# Interface substitutions in a nanobody modelled against a DUF4258 protein

The target was a DUF4258 domain-containing protein from an Ignavibacteriales bacterium.

Target sequence: MKTIYTDIFENNIRLTEERWQHIIEREEMIGQEIKIGETLALPDIIKRSNYDSEVYLYYKFYPSTPVTSKYLVVIAKITEDDAFILSSFFTDKIKSGETQWQQ

Starting nanobody, numbered sequentially along the chain: EVQLLESGGGLVQPGGSLRLSCAASGRTSGLFYMAWFRQAPGKERELVSEIIFGEFIGYADSVKGRFTISRDNSKNTLYLQMNSLKPEDTAVYYCNAEAVSGSDYYDYWGQGTLVTVSS

Predicted starting complex, target first:
Amino acid sequence: MKTIYTDIFENNIRLTEERWQHIIEREEMIGQEIKIGETLALPDIIKRSNYDSEVYLYYKFYPSTPVTSKYLVVIAKITEDDAFILSSFFTDKIKSGETQWQQ
Amino acid sequence: EVQLLESGGGLVQPGGSLRLSCAASGRTSGLFYMAWFRQAPGKERELVSEIIFGEFIGYADSVKGRFTISRDNSKNTLYLQMNSLKPEDTAVYYCNAEAVSGSDYYDYWGQGTLVTVSS
């Protein structure tokens, strides 16, 4: 699958078929494409990675998921010339880091 | 370029324990993802456990509560502590790491280490 999402800042963030195949190695991520788009467009909080200043973690809380109520995190790399998804998964944990945006 | 070298596999009785190691060498500072996969005879390779950005940890349901993944960043080494081993855990275990540079993804695999759980 190859999809382009628009985030809250109007970046066009691409999801490649290769990245999608890595994401769905986590069985609970199968069928969650819409949540990825929602999280990028209307996140609860965005954190900047402490490991790579071009990497951003978009979090959105979902009261119902295939496992339990959890955050979805979408991890994107945004450079001057490109924006793309590195990974996405459900988590109970918001990683520490510089808050870039919060509702 | 990154090289991954697994060790710690072997033969163990059901209920036993093993600790797998994966030593990473080369340009390891850019790795954002490390994981253990396994492949049993006649089956597709499956994700066992993963660490993302050195902090987010996941486990397959079949190993949750029995296996513990960890990473020692000072040694660039990924570990898998496997407790309460069962015959269905018999597989070749592979270390996997990923890096990104610009818009390119780099995927690295070790040679595998055999774990056999049999009485």
């Amino acid at each position: 699958m190859k999809t382009i999402y628009t985030d809250i800042f109007e970046n066009n963030i691409r999801l490649t078929e290769e990245r999608w195949q890595h994401i769905i190695e986590r069985e609970e991520m199968i069928g969650q494409e819409i949540k990825i788009g929602e999280t990028l467009a209307l996140p609860d909080i965005i954190k900047r990675s402490n490991y790579d200043s071009e990497v951003y973690l978009y979090y959105k809380f979902y009261p119902s998921t295939p496992v339990t109520s959890k955050y979805l995190v979408v991890i994107a790399k945004i450079t001057e010339d490109d924006a793309f998804i590195l990974s996405s998964f459900f988590t109970d944990k918001i990683k520490s880091g510089e808050t870039q945006w919060q509702q | 370029e990154v090289q991954l070298l697994e060790s710690g596999g072997g033969l163990v009785q059901p209920g036993g324990s093993l600790r797998l190691s994966c030593a990473a060498s080369g340009r390891t500072s850019g790795l954002f993802y490390m994981a253990w996969f396994r492949q049993a005879p006649g089956k597709e390779r499956e994700l066992v456990s993963e660490i993302i950005f050195g902090e987010f940890i996941g486990y397959a349901d079949s190993v949750k509560g029995r296996f513990t993944i960890s990473r020692d960043n000072s040694k660039n080494t990924l570990y898998l502590q496997m407790n309460s081993l069962k015959p269905e855990d018999t597989a070749v275990y592979y270390c996997n790491a990923e890096a990104v540079s610009g818009s390119d993804y780099y995927d690295y695999w070790g040679q595998g280490t055999l774990v056999t759980v049999s009485s």

All structures and binding outcomes described here were computed, and none came from an assay.

## CDR2 and CDR3

The first mutant combined F53L in CDR2 with E98N in CDR3. F53 had rested against target Y51, V55 and I75 and made a backbone hydrogen bond to target K95, while E98 had formed a salt bridge with target R19 and a hydrogen bond with target H22. This mutant was predicted to bind far more strongly than the starting design and became the current lead. L53 nestled among target Y51, L57 and I75, N98 hydrogen-bonded to target R19, and binder S103 gained a backbone hydrogen bond to target R14. Leucine may have fitted the hydrophobic patch better, or a neutral amide may have been easier to bury than a carboxylate, but neither swap was tested alone.

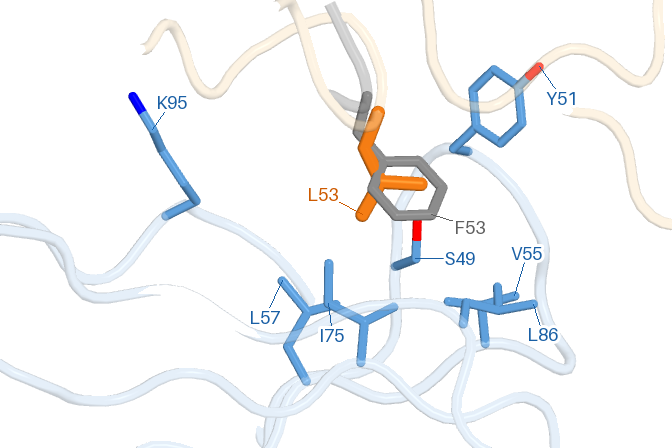
F53L beside target Y51, V55, L57 and I75, with the old side chain gray, the new one orange and target residues blue. These views use one predicted model apiece and draw its polar contacts as dashes; the discussion ignores those that don't recur across predictions.

Next came G102H and Y105W, both in CDR3. G102 had grazed target K77 and F84; Y105 had lain against target R19, F84 and L86 and hydrogen-bonded to the backbone of target I85. With these swaps, predicted binding came out weaker than for the current lead. H102 found no stable partner, and W105 touched target R19, H22 and L86, losing F84 and the hydrogen bond. The indole may have been too bulky, although the histidine could also have contributed.

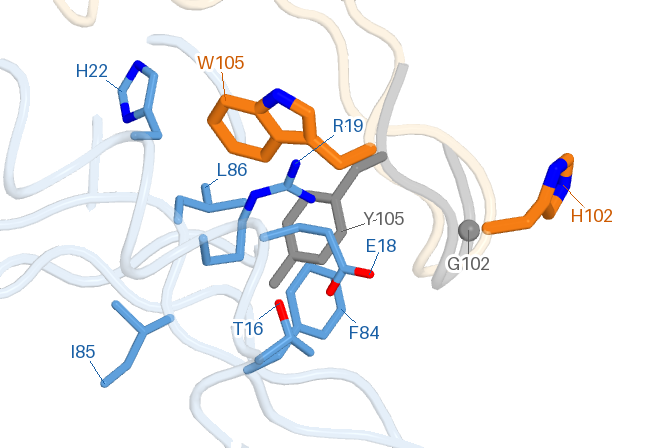
Y105W and G102H, with target R19, H22, F84, I85 and L86.

## The CDR1 edge and the target's strands

S29D altered a CDR1 serine that only brushed target Y51. Introducing it left predicted affinity essentially unchanged. D29 made no lasting contact, suggesting that its charge stayed in solvent.

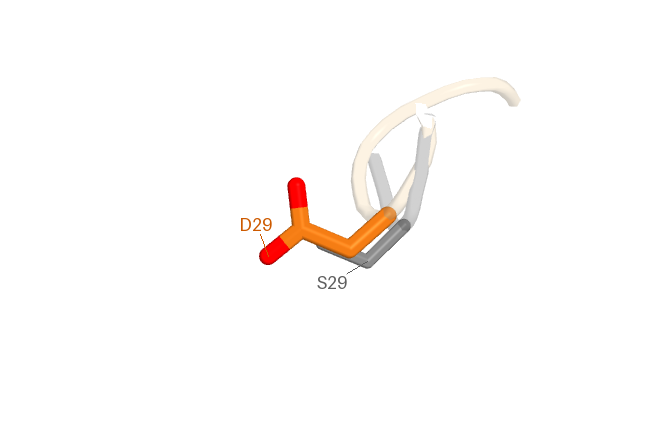
S29D, with no target residue near enough to be drawn.

Y105I replaced the CDR3 tyrosine that met target R19, F84, L86 and the I85 backbone. The swap boosted computed binding, and this mutant became the current lead. I105 retained the contacts with target R19, F84 and L86 but gave up the hydrogen bond, which was evidently dispensable. A compact aliphatic side chain probably fitted between the target's strand residues and the arginine's hydrocarbon stem better than an aromatic ring did.

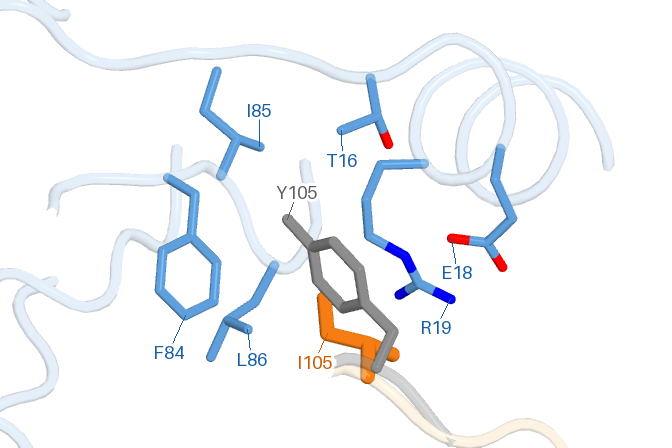
Y105I, with target R19, F84, I85 and L86.

I52A shortened a CDR2 residue that leaned on target F89. The mutant was expected to bind far less avidly than the current lead. A52 still reached target F89, so the contacts alone did not explain the drop. A methyl group presumably covered much less of the ring, or supported the binder's loop less well.

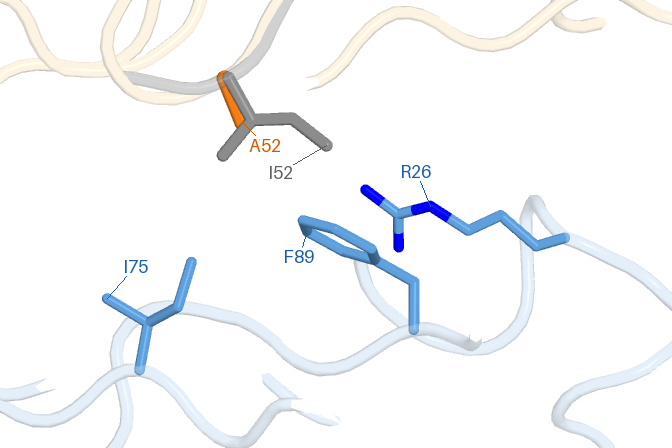
I52A, with target R26, I75 and F89.

L31I in CDR1 was paired with D107V in CDR3. L31 had made glancing contact with target Y51, and D107 had no regular partner on the target. After these swaps, the model showed near parity in affinity with the current lead, which was retained. I31 formed a backbone hydrogen bond to target Y51, and V107 skimmed target E18 and R19. Both positions seemed too peripheral for these contacts to matter much.

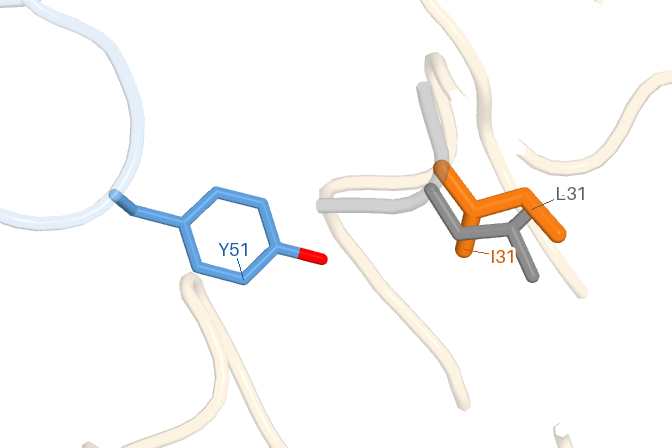
L31I beside target Y51.

## The target's arginines

The next mutant carried E50R in CDR2 and N98E in CDR3. E50 had lain against target R26 in a salt bridge, and N98 had hydrogen-bonded to target R19. It was predicted to bind far more weakly than the current lead. R50 placed a positive charge beside target R26, and framework residue L47 of the binder lost contact with target E25. E98 recovered its original bonds to target R19 and H22 but sat near the negatively charged target E18. Repulsion at either site could have been responsible, and the two swaps were not separated.

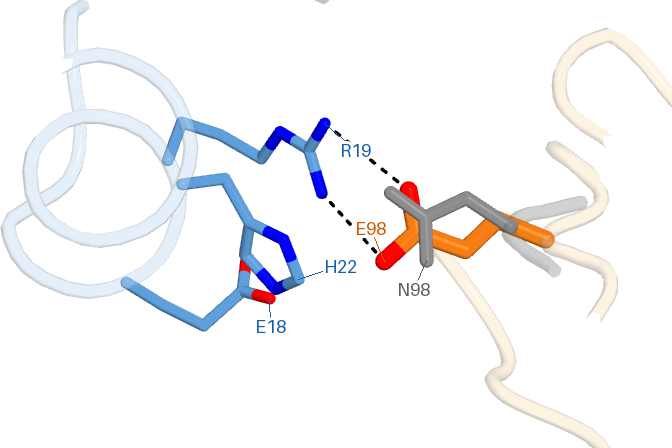
N98E, with target E18, R19 and H22.

## CDR1 and the CDR3 tip

G30Y added a large ring to a CDR1 glycine whose backbone hydrogen-bonded to target Y51. Predicted binding came out about equal to that of the current lead. Y30 kept the backbone bond and gained nothing further, so the ring probably pointed away from the target.

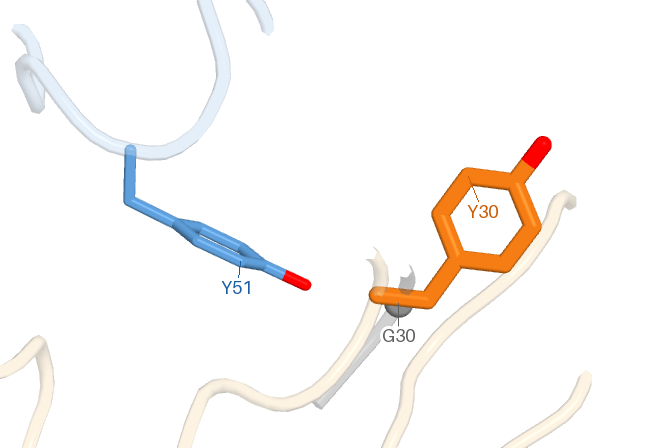
G30Y beside target Y51.

G30N placed a small polar side chain on the same hydrogen-bonding backbone. Introducing it left modelled affinity much as it was. The bond to target Y51 again persisted, consistent with a position that contributed through its main chain.

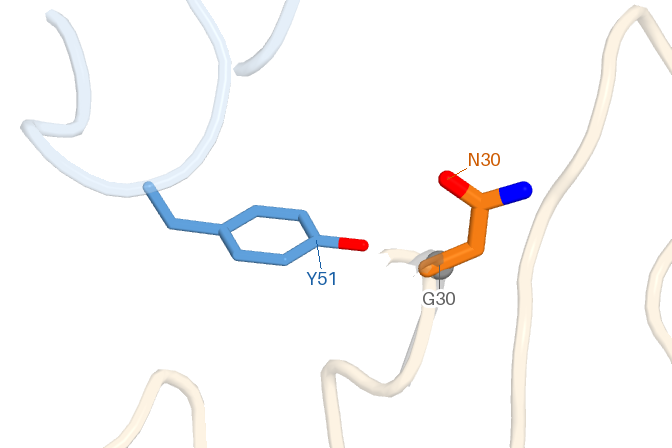
G30N beside target Y51.

F32I in CDR1 was combined with S103K in CDR3. F32 had spanned target Y51 and L86, and S103 had hydrogen-bonded to target D82. The pair sharply reduced computed binding relative to the current lead. I32 touched only target L86, and binder V100 lost its hold on that same leucine. K103 lay against target D82, formed a salt bridge with target D81 and made a backbone hydrogen bond to target R14. These polar gains may have failed to offset looser hydrophobic packing, though neither swap could be blamed individually.

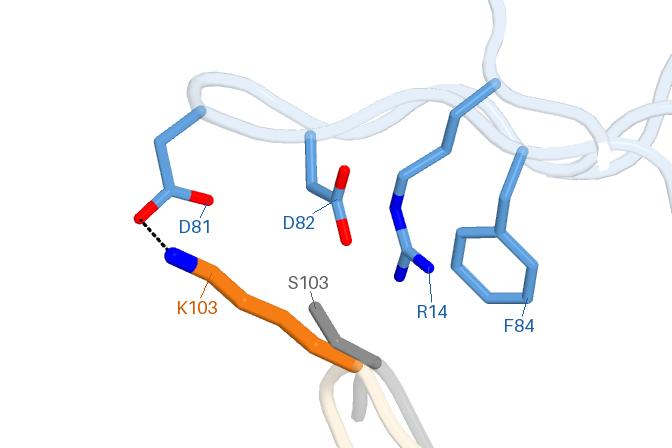
S103K, with target R14, D81, D82 and F84.

G102A added a methyl group to the CDR3 glycine at the fringe of target K77 and F84. This mutant was expected to bind about as avidly as the current lead. A102 kept the same faint contacts, suggesting room for a small side chain but little to gain from it.

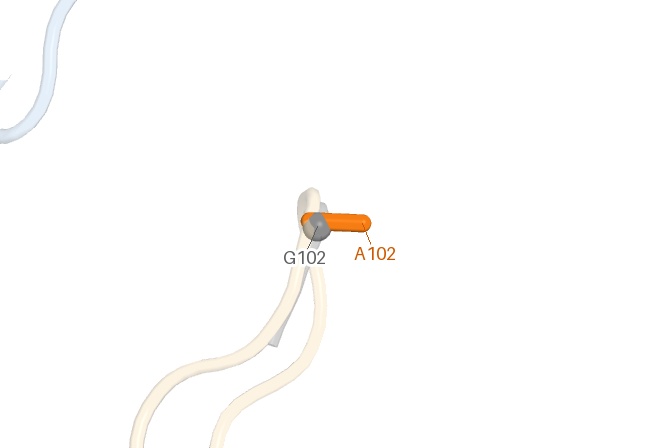
G102A, with no target residue near enough to be drawn.

F32N replaced the CDR1 ring between target Y51 and L86 with an amide. After this swap, the model showed a large loss in affinity relative to the current lead. The binder could no longer be placed reliably on the target, so no new contacts could be assigned. Together with the F32I mutant, this suggested that the position needed a large hydrophobic group able to reach both target residues.

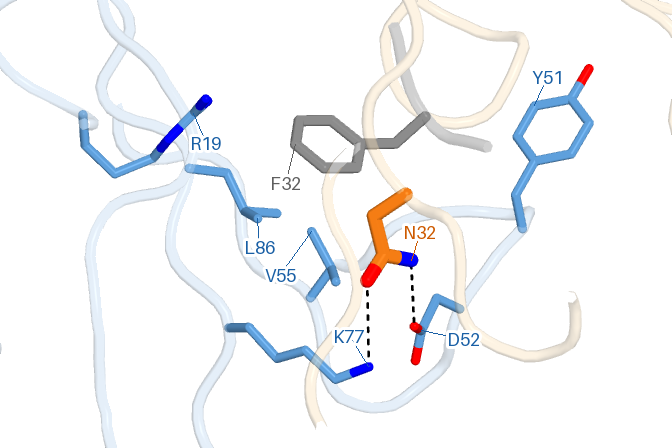
F32N, with target residues including Y51 and L86.

## CDR1 and CDR2 around target Y51 and F89

L31I was next paired with F56L. L31 had lightly touched target Y51, whereas F56 in CDR2 had pressed against target L57, F89 and K95. This mutant was predicted to bind more weakly than the current lead. I31 had no persistent contact, and L56 retained only target F89. Binder E55 gained a salt bridge to target K95, but binder L47, E50 and V100 lost their packing against target E25, R26 and L86, respectively. Since an earlier mutant had tolerated L31I, the likelier cause was removal of the ring, which may have steadied the wider interface.

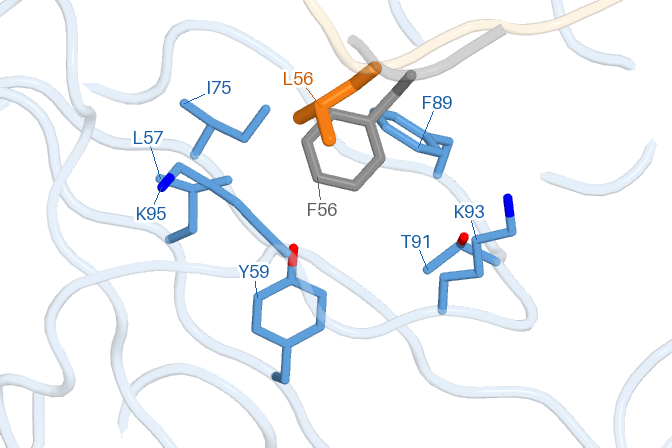
F56L, with target residues including L57, F89 and K95.

S29P put a rigid residue in place of the CDR1 serine at the margin of target Y51. Predicted binding came out roughly level with the current lead. P29 preserved the slight contact and, like aspartate, seemed to be accommodated because the position was exposed.

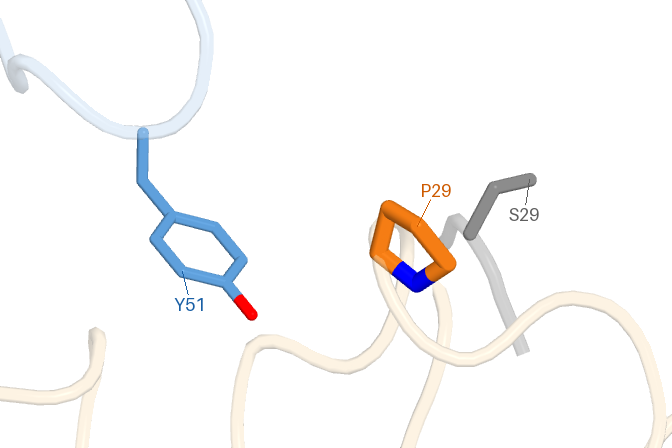
S29P beside target Y51.

L31T made another marginal neighbour of target Y51 smaller and more polar. Introducing it left predicted affinity practically unchanged. T31 had no consistent contact with the target, implying that the leucine had contributed little.

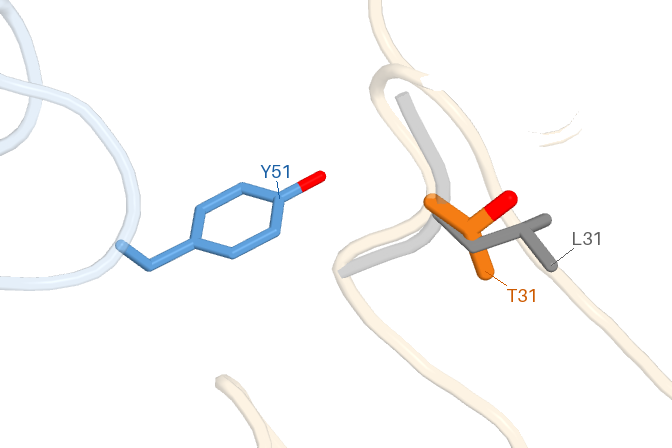
L31T beside target Y51.

Y33L in CDR1 was combined with L53D in CDR2. Y33 had rested on target H22, and L53 had sat among target Y51, L57 and I75. These swaps greatly reduced computed binding relative to the current lead. L33 still met target H22, while D53 kept target Y51 and hydrogen-bonded to target S49 but lost L57 and I75. A carboxylate was probably ill suited to this hydrophobic patch, although a cost from Y33L could not be excluded.

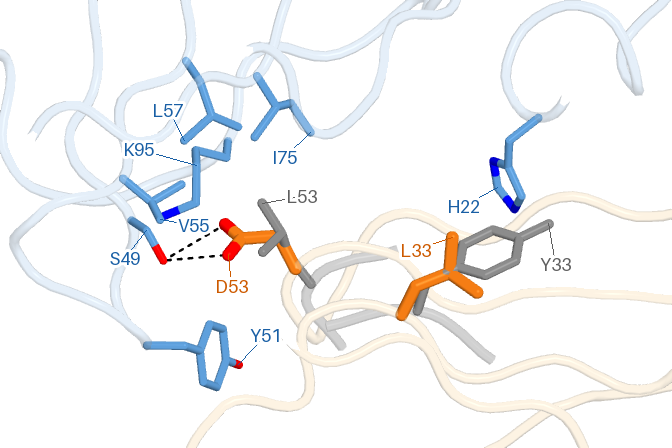
L53D and Y33L, with target H22, S49, Y51, L57 and I75.

## The resulting interface

The best design overall carried F53L, E98N and Y105I. It was predicted to bind far more strongly than the starting nanobody, and its interface was modelled with confidence.

Final sequence: EVQLLESGGGLVQPGGSLRLSCAASGRTSGLFYMAWFRQAPGKERELVSEIILGEFIGYADSVKGRFTISRDNSKNTLYLQMNSLKPEDTAVYYCNANAVSGSDIYDYWGQGTLVTVSS

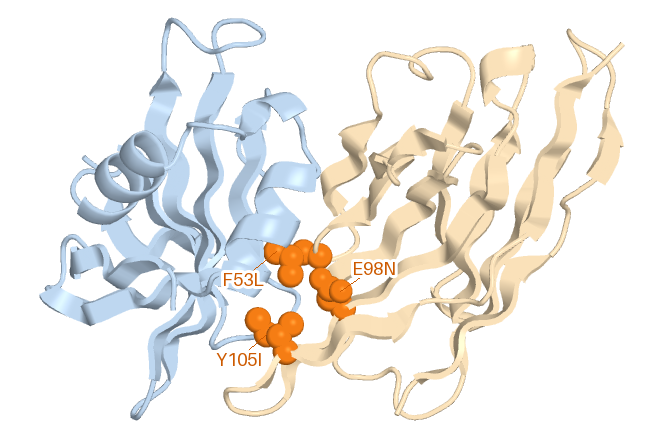
The final complex, with the target pale blue, the binder pale orange and side chains that differ from the start shown as orange spheres.

The predictions favored well-fitted hydrophobic side chains over the target's strands and neighbouring Y51. Single swaps gave the clearest support for binder F32 across target Y51 and L86, I52 against target F89, and a compact I105 against target R19, F84 and L86. Paired swaps pointed, less certainly, to leucine at binder position 53 for target Y51, L57 and I75, and to an aromatic ring at binder position 56 for target L57, F89 and K95. Around this core, the favored designs kept acidic E50 opposite target R26 and neutral N98 beside target R19, with S103 hydrogen-bonded to target D82.

Binder positions 29 to 31 tolerated varied side chains without predicted benefit, as position 102 tolerated alanine. The models argued against shrinking binder residues 32, 52 or 56, putting polar or charged groups on the hydrophobic patches, enlarging residue 105, or placing like charges near target R26 and E18. An added salt bridge or hydrogen bond did not rescue predicted binding in mutants that had lost hydrophobic packing.